# Mutating a minibinder against a DUF2314 protein

The target is a DUF2314 domain-containing protein from Sphingobacterium.

Target sequence: MILQSKNRTMSNSFALLLVCSLFLYSCQNGIKEKIKNDDIIEFQKDDEVMNHAMDEANKTFKNFDIAFQQPQEGYESFAIKVKFDTEDGGGEHIWIGDLTSDGKSYSGTVNNEPQLTKAVKFGDRVTIDPKTISDWMYLDKGVLLGGYTIRVMKNNLSDDERKAFDQEVGFIIED

Starting binder: MTEEEKKIEKLKKRLLNLVPGGLTVESIELEIGEEEATLTLTAKNKKGEEKEFEFTADPDNVAAAFFRAKMQLENFTPPEN

Co-folded model of the target and the binder:
């Protein structure tokens, strides 16, 4: 009766399951539109920018290491973004939080509900393979460090979406 | 059409015209309830496999559901081929 997951979180398995059942009654195709060549070209440019952001994250990962190993007052919300394989041969990038280190590797908790990958579940603890890292972040007194893919994604938002993003994330992105 | 409905139609159109992370959005449904707005979308990968996604937001801030959808779709990487 009641759809449980009424939260504003990025993922919720109960709500997903219920919506899937109800959606099976839909026969709606009416909002599907053809993709124009111009739109396709613009989208491919965005993919290149995202790939560059992931490269920058990996090139600068030592900054994350230093901050995590020698945390200063005001450092918080350390997280590493990890690519998990999906069944179609692609990947799903998921933020891993609640991090610990044994001096060789980071381990942490899957804090978002996986949508495509079956390699992990929400709440799993994982040991992070450095080759799968696609981003990193932490906050310094509420200001974002790293988060290269977050910056690309924010730049791709419309004005209304960006306003909602800024109100929700609770941290400051400087440029 | 109200200004809010125009904004929602723009947001829907942008999602339908994008192929982020190798997925094509095929359908979008927005339901605005008393406590929650729910955006449901169906996307298809290049193999033709369909997946349904749900994103929520406050009823008076539906743009948040759309940015969450964009951000989630941008977190997918297509197969190399």

All structures and binding effects here are computed predictions rather than measurements.

Mutant 1. N45D changes an asparagine on the binder's second strand that hydrogen-bonds to target D88. With N45D in place, predicted binding stays about level, so the starting design remains the reference, the best so far. The bond gives way to two neighboring negative charges, suggesting that it contributes little.

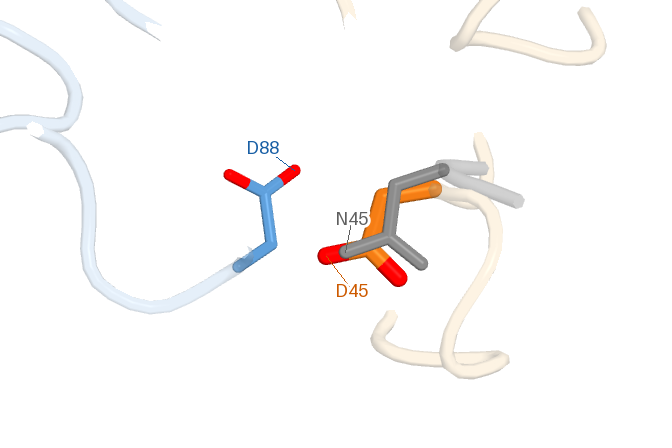
N45D beside target D88, with the old side chain gray, the new one orange and target residues blue. Throughout, dashed lines are the polar contacts of just the one model drawn; the text goes by what most predictions agree on, which may be fewer bonds.

Mutant 2. K13M replaces a first-helix lysine with no consistent target contact. Introduced into the binder, it leaves predicted affinity essentially conserved and is not kept. The methionine meets target F43, but the binder shifts and its N75 loses hydrogen bonds to target K81 and H93, so gains and losses may cancel.

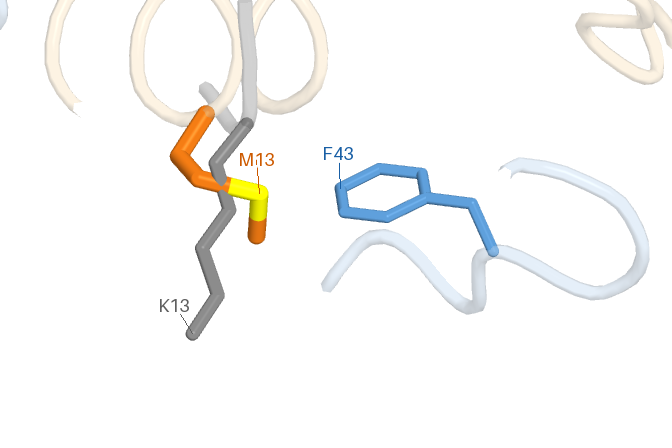
K13M with target F43.

Mutant 3. R68F replaces a second-helix arginine that forms a salt bridge with target E168. The mutant's modelled grip loosens, and arginine stays. Phenylalanine rests against target L3, L18 and E168 in a shifted pose, which apparently fails to repay the lost charge pair.

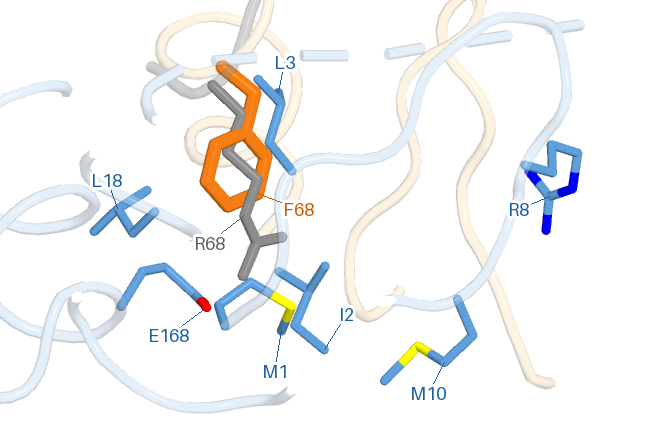
R68F with target residues including L3, L18 and E168.

Mutant 4. A57L enlarges a third-strand alanine that has no regular partner on the target. Predicted affinity decreases sharply against the reference, and the mutation is dropped. The binder can no longer be placed reliably, so contacts offer no explanation; leucine may crowd the binder's own fold.

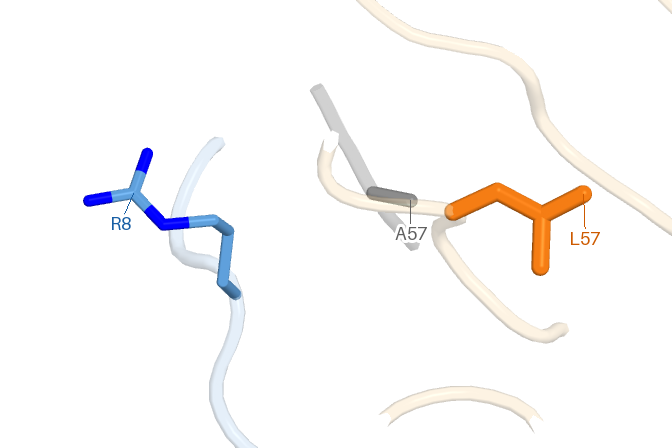
A57L overlaid on the reference pose, with target R8.

Mutant 5. F67Q replaces a second-helix phenylalanine nestled among target L157, E161, A164, F165 and E168. The modelled interface is plausibly far less stable, and F67 stays. No dependable binding arrangement emerges, probably because polar glutamine cannot match the ring's hydrophobic packing.

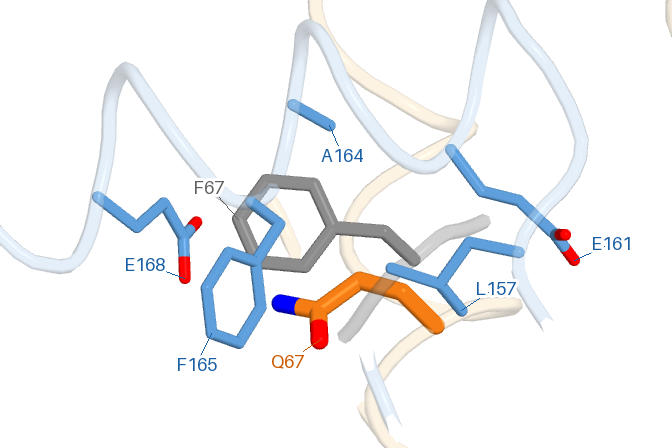
F67Q with target L157, E161, A164, F165 and E168.

Mutant 6. F67H puts histidine at the same position, facing target L157 and F165. With it in place, predicted binding falls steeply, and the reference stands. The binder's placement is again uncertain, suggesting that a smaller, more polar ring is not enough.

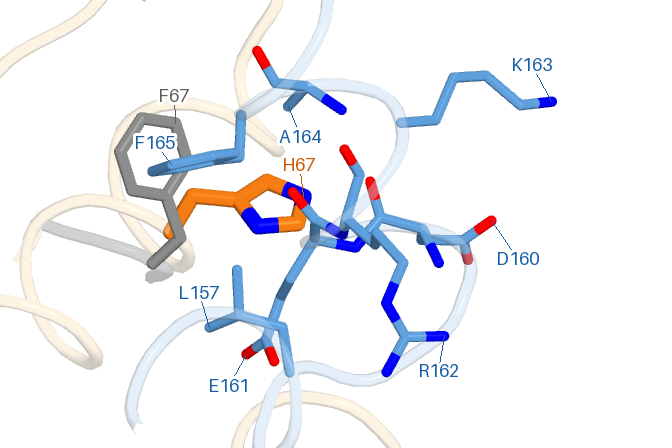
F67H overlaid on the reference pose, with target residues including L157, E161 and F165.

Mutant 7. P20Y replaces a binder loop proline that makes no lasting target contact. The mutation gives improved predicted affinity, and this mutant becomes the reference. Tyrosine finds no steady partner either, though the pose shifts: binder F67 reaches target L17, while binder K47 leaves target D88. The contacts do not clearly explain the gain; removing proline may let the loop settle differently.

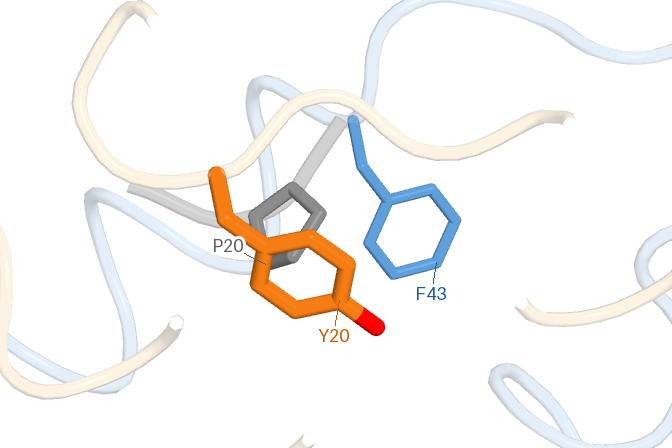
P20Y with target F43.

Mutant 8. F67K puts lysine in place of the ring that now touches target L17 as well as the patch around F165. The mutant's predicted grip loosens drastically, and it is discarded. No trustworthy pose is found. Target E161 and E168 might seem to invite a positive charge, but all three replacements point to a need for hydrophobic bulk.

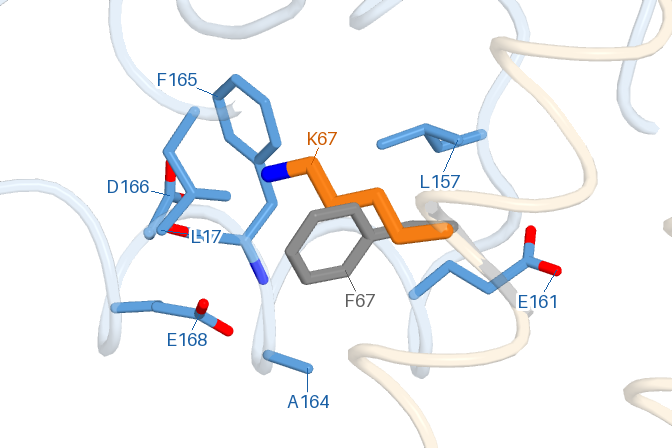
F67K overlaid on the reference pose, with target residues including E161, F165 and E168.

Mutant 9. K7R changes a first-helix lysine that just grazes target D160. Computed affinity is maintained, and the reference keeps K7. Arginine lies against D160 and forms a salt bridge, perhaps worth little because water competes for both charges.

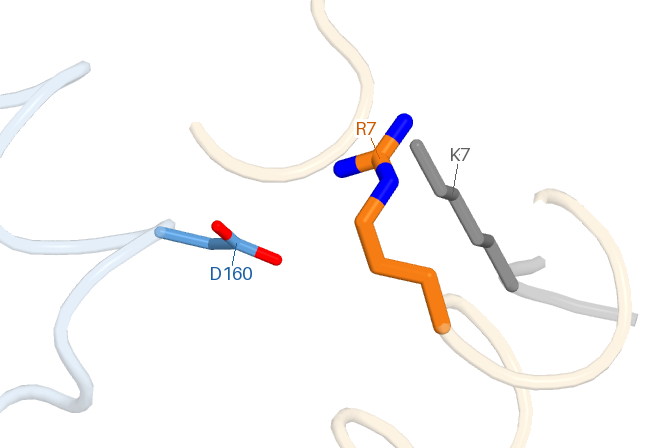
K7R with target D160.

Mutant 10. E80D shortens a glutamate in the binder's tail that has no persistent target contact. The predicted interface is plausibly as stable as before, and the mutation is left behind. Aspartate only brushes target G89, consistent with a peripheral position.

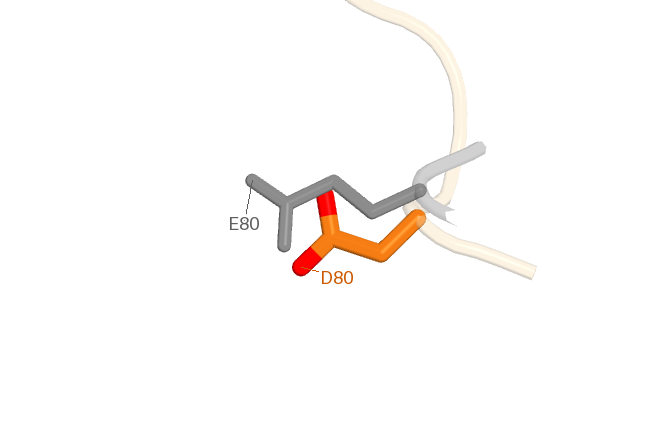
E80D, with no target residue near enough to draw.

Mutant 11. A63S adds a hydroxyl to a second-helix alanine resting on target D160. With serine in place, modelled binding holds level, and the reference is unchanged. Serine lightly touches target D160, E161 and A164, and seems small enough to fit without adding anything useful.

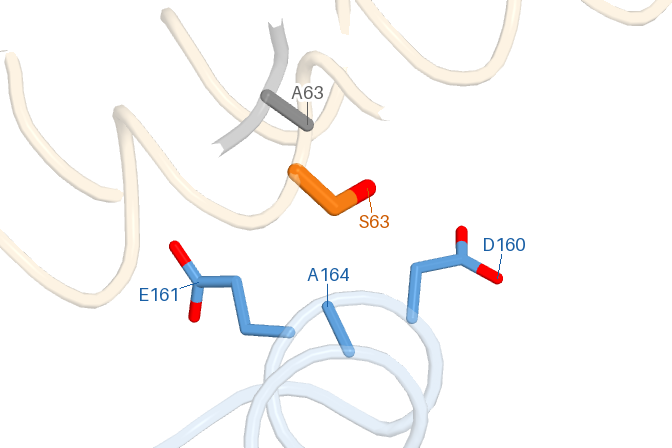
A63S with target D160, E161 and A164.

Mutant 12. N75H replaces the asparagine ending the second helix, which hydrogen-bonds to target K81 and sits against target H93, the two backbones also bonded. Predicted affinity is compromised, so N75 stays. Histidine still touches both residues but makes neither hydrogen bond, a likely cause of the decline.

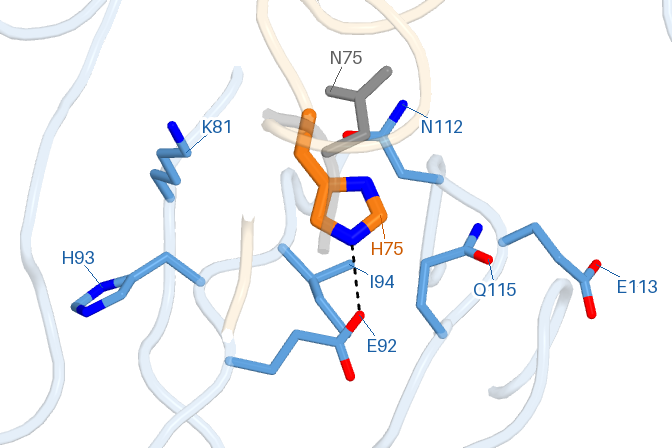
N75H with target residues including K81, E92 and H93.

Mutant 13. A63G removes the binder methyl group that meets target D160. The mutant's computed grip loosens, and alanine is retained. Glycine skims the same three target residues as the tolerated serine, so contacts alone do not explain the difference. Its flexibility may unsettle the helix that carries binder F67.

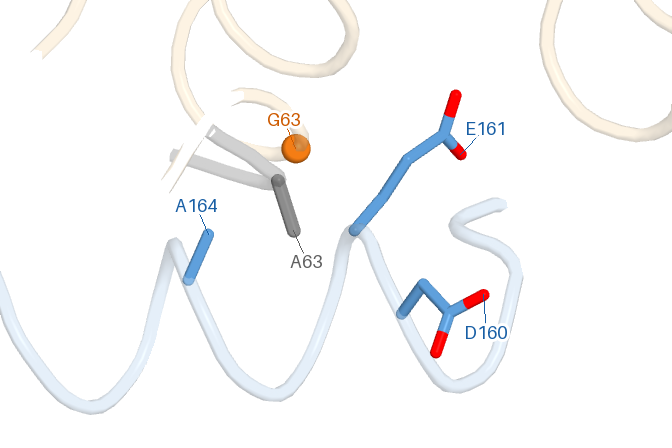
A63G with target D160, E161 and A164.

Mutant 14. L41V trims a second-strand leucine with no sustained target contact. Predicted affinity increases over the reference, and L41V is carried forward with P20Y. Valine does not engage the target either, but the pose adjusts: binder K7 and K47 meet target D160 and D88 respectively, and binder R14 hydrogen-bonds to the backbone of target N156. The effect is probably indirect, perhaps reflecting valine's preference for strands.

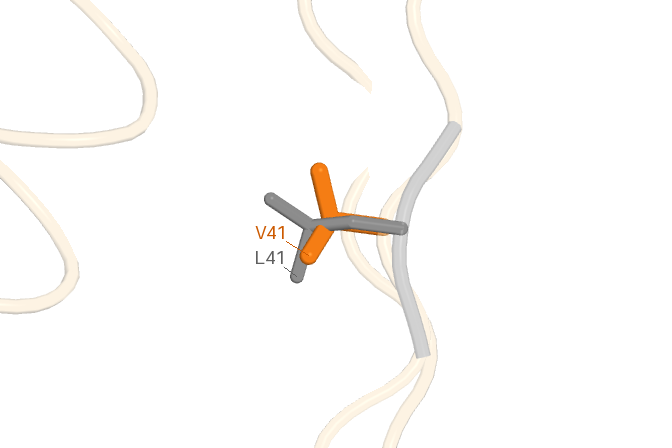
L41V, with no target residue near enough to draw.

Mutant 15. N45R replaces the second-strand asparagine, by now only in glancing contact with target D88. The modelled interface is plausibly less stable, and N45 stays. Arginine forms a salt bridge with D88, but binder K47 loses that residue, and binder Y20 trades target D47 and M50, which it touches in the current reference, for target K45. Since aspartate is tolerated here, size may matter more than charge.

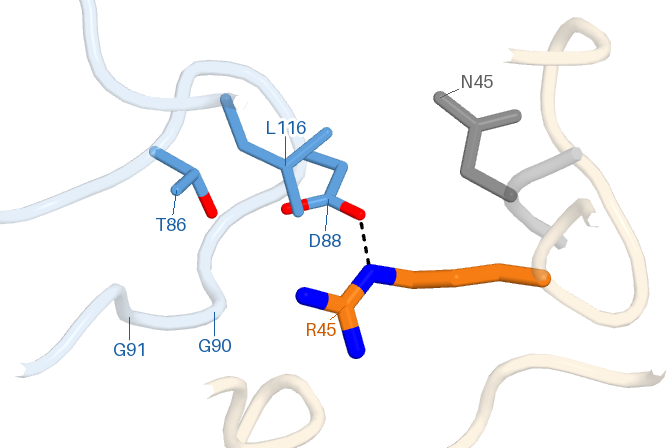
N45R with target residues including T86, D88 and L116.

The best design is mutant 14, carrying P20Y and L41V. It is predicted to bind far better than the starting binder, with a confidently modelled interface.

Final binder: MTEEEKKIEKLKKRLLNLVYGGLTVESIELEIGEEEATLTVTAKNKKGEEKEFEFTADPDNVAAAFFRAKMQLENFTPPEN

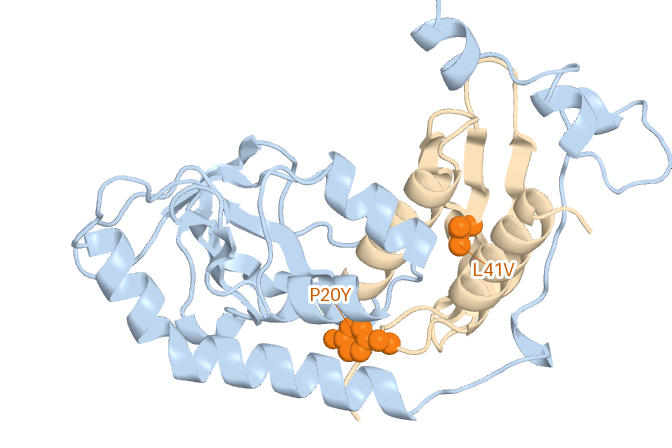
The final complex, with the target pale blue, the binder pale orange and binder Y20 and V41 as orange spheres.

So what does this target want? The predictions favor an interface built on the binder's second helix. Position 67 calls for a large hydrophobic side chain, here phenylalanine, against target L157, A164 and F165. Arginine at 68 pairs with target E168, asparagine at 75 hydrogen-bonds to target K81 and H93, and position 63 suits alanine or serine. Beyond that helix, they favor valine at 41 and tyrosine at 20, which in the final complex lies against target D46, D47 and M50. Neither position has a steady target contact before mutation, so such sites deserve a look.

The predictions disfavor polar or charged residues at binder position 67 and leucine at 57 most strongly, followed by phenylalanine at 68, histidine at 75, glycine at 63 and arginine at 45. They also give no reason to chase extra salt bridges, since neither the one at 7 nor the one at 45 improves predicted binding.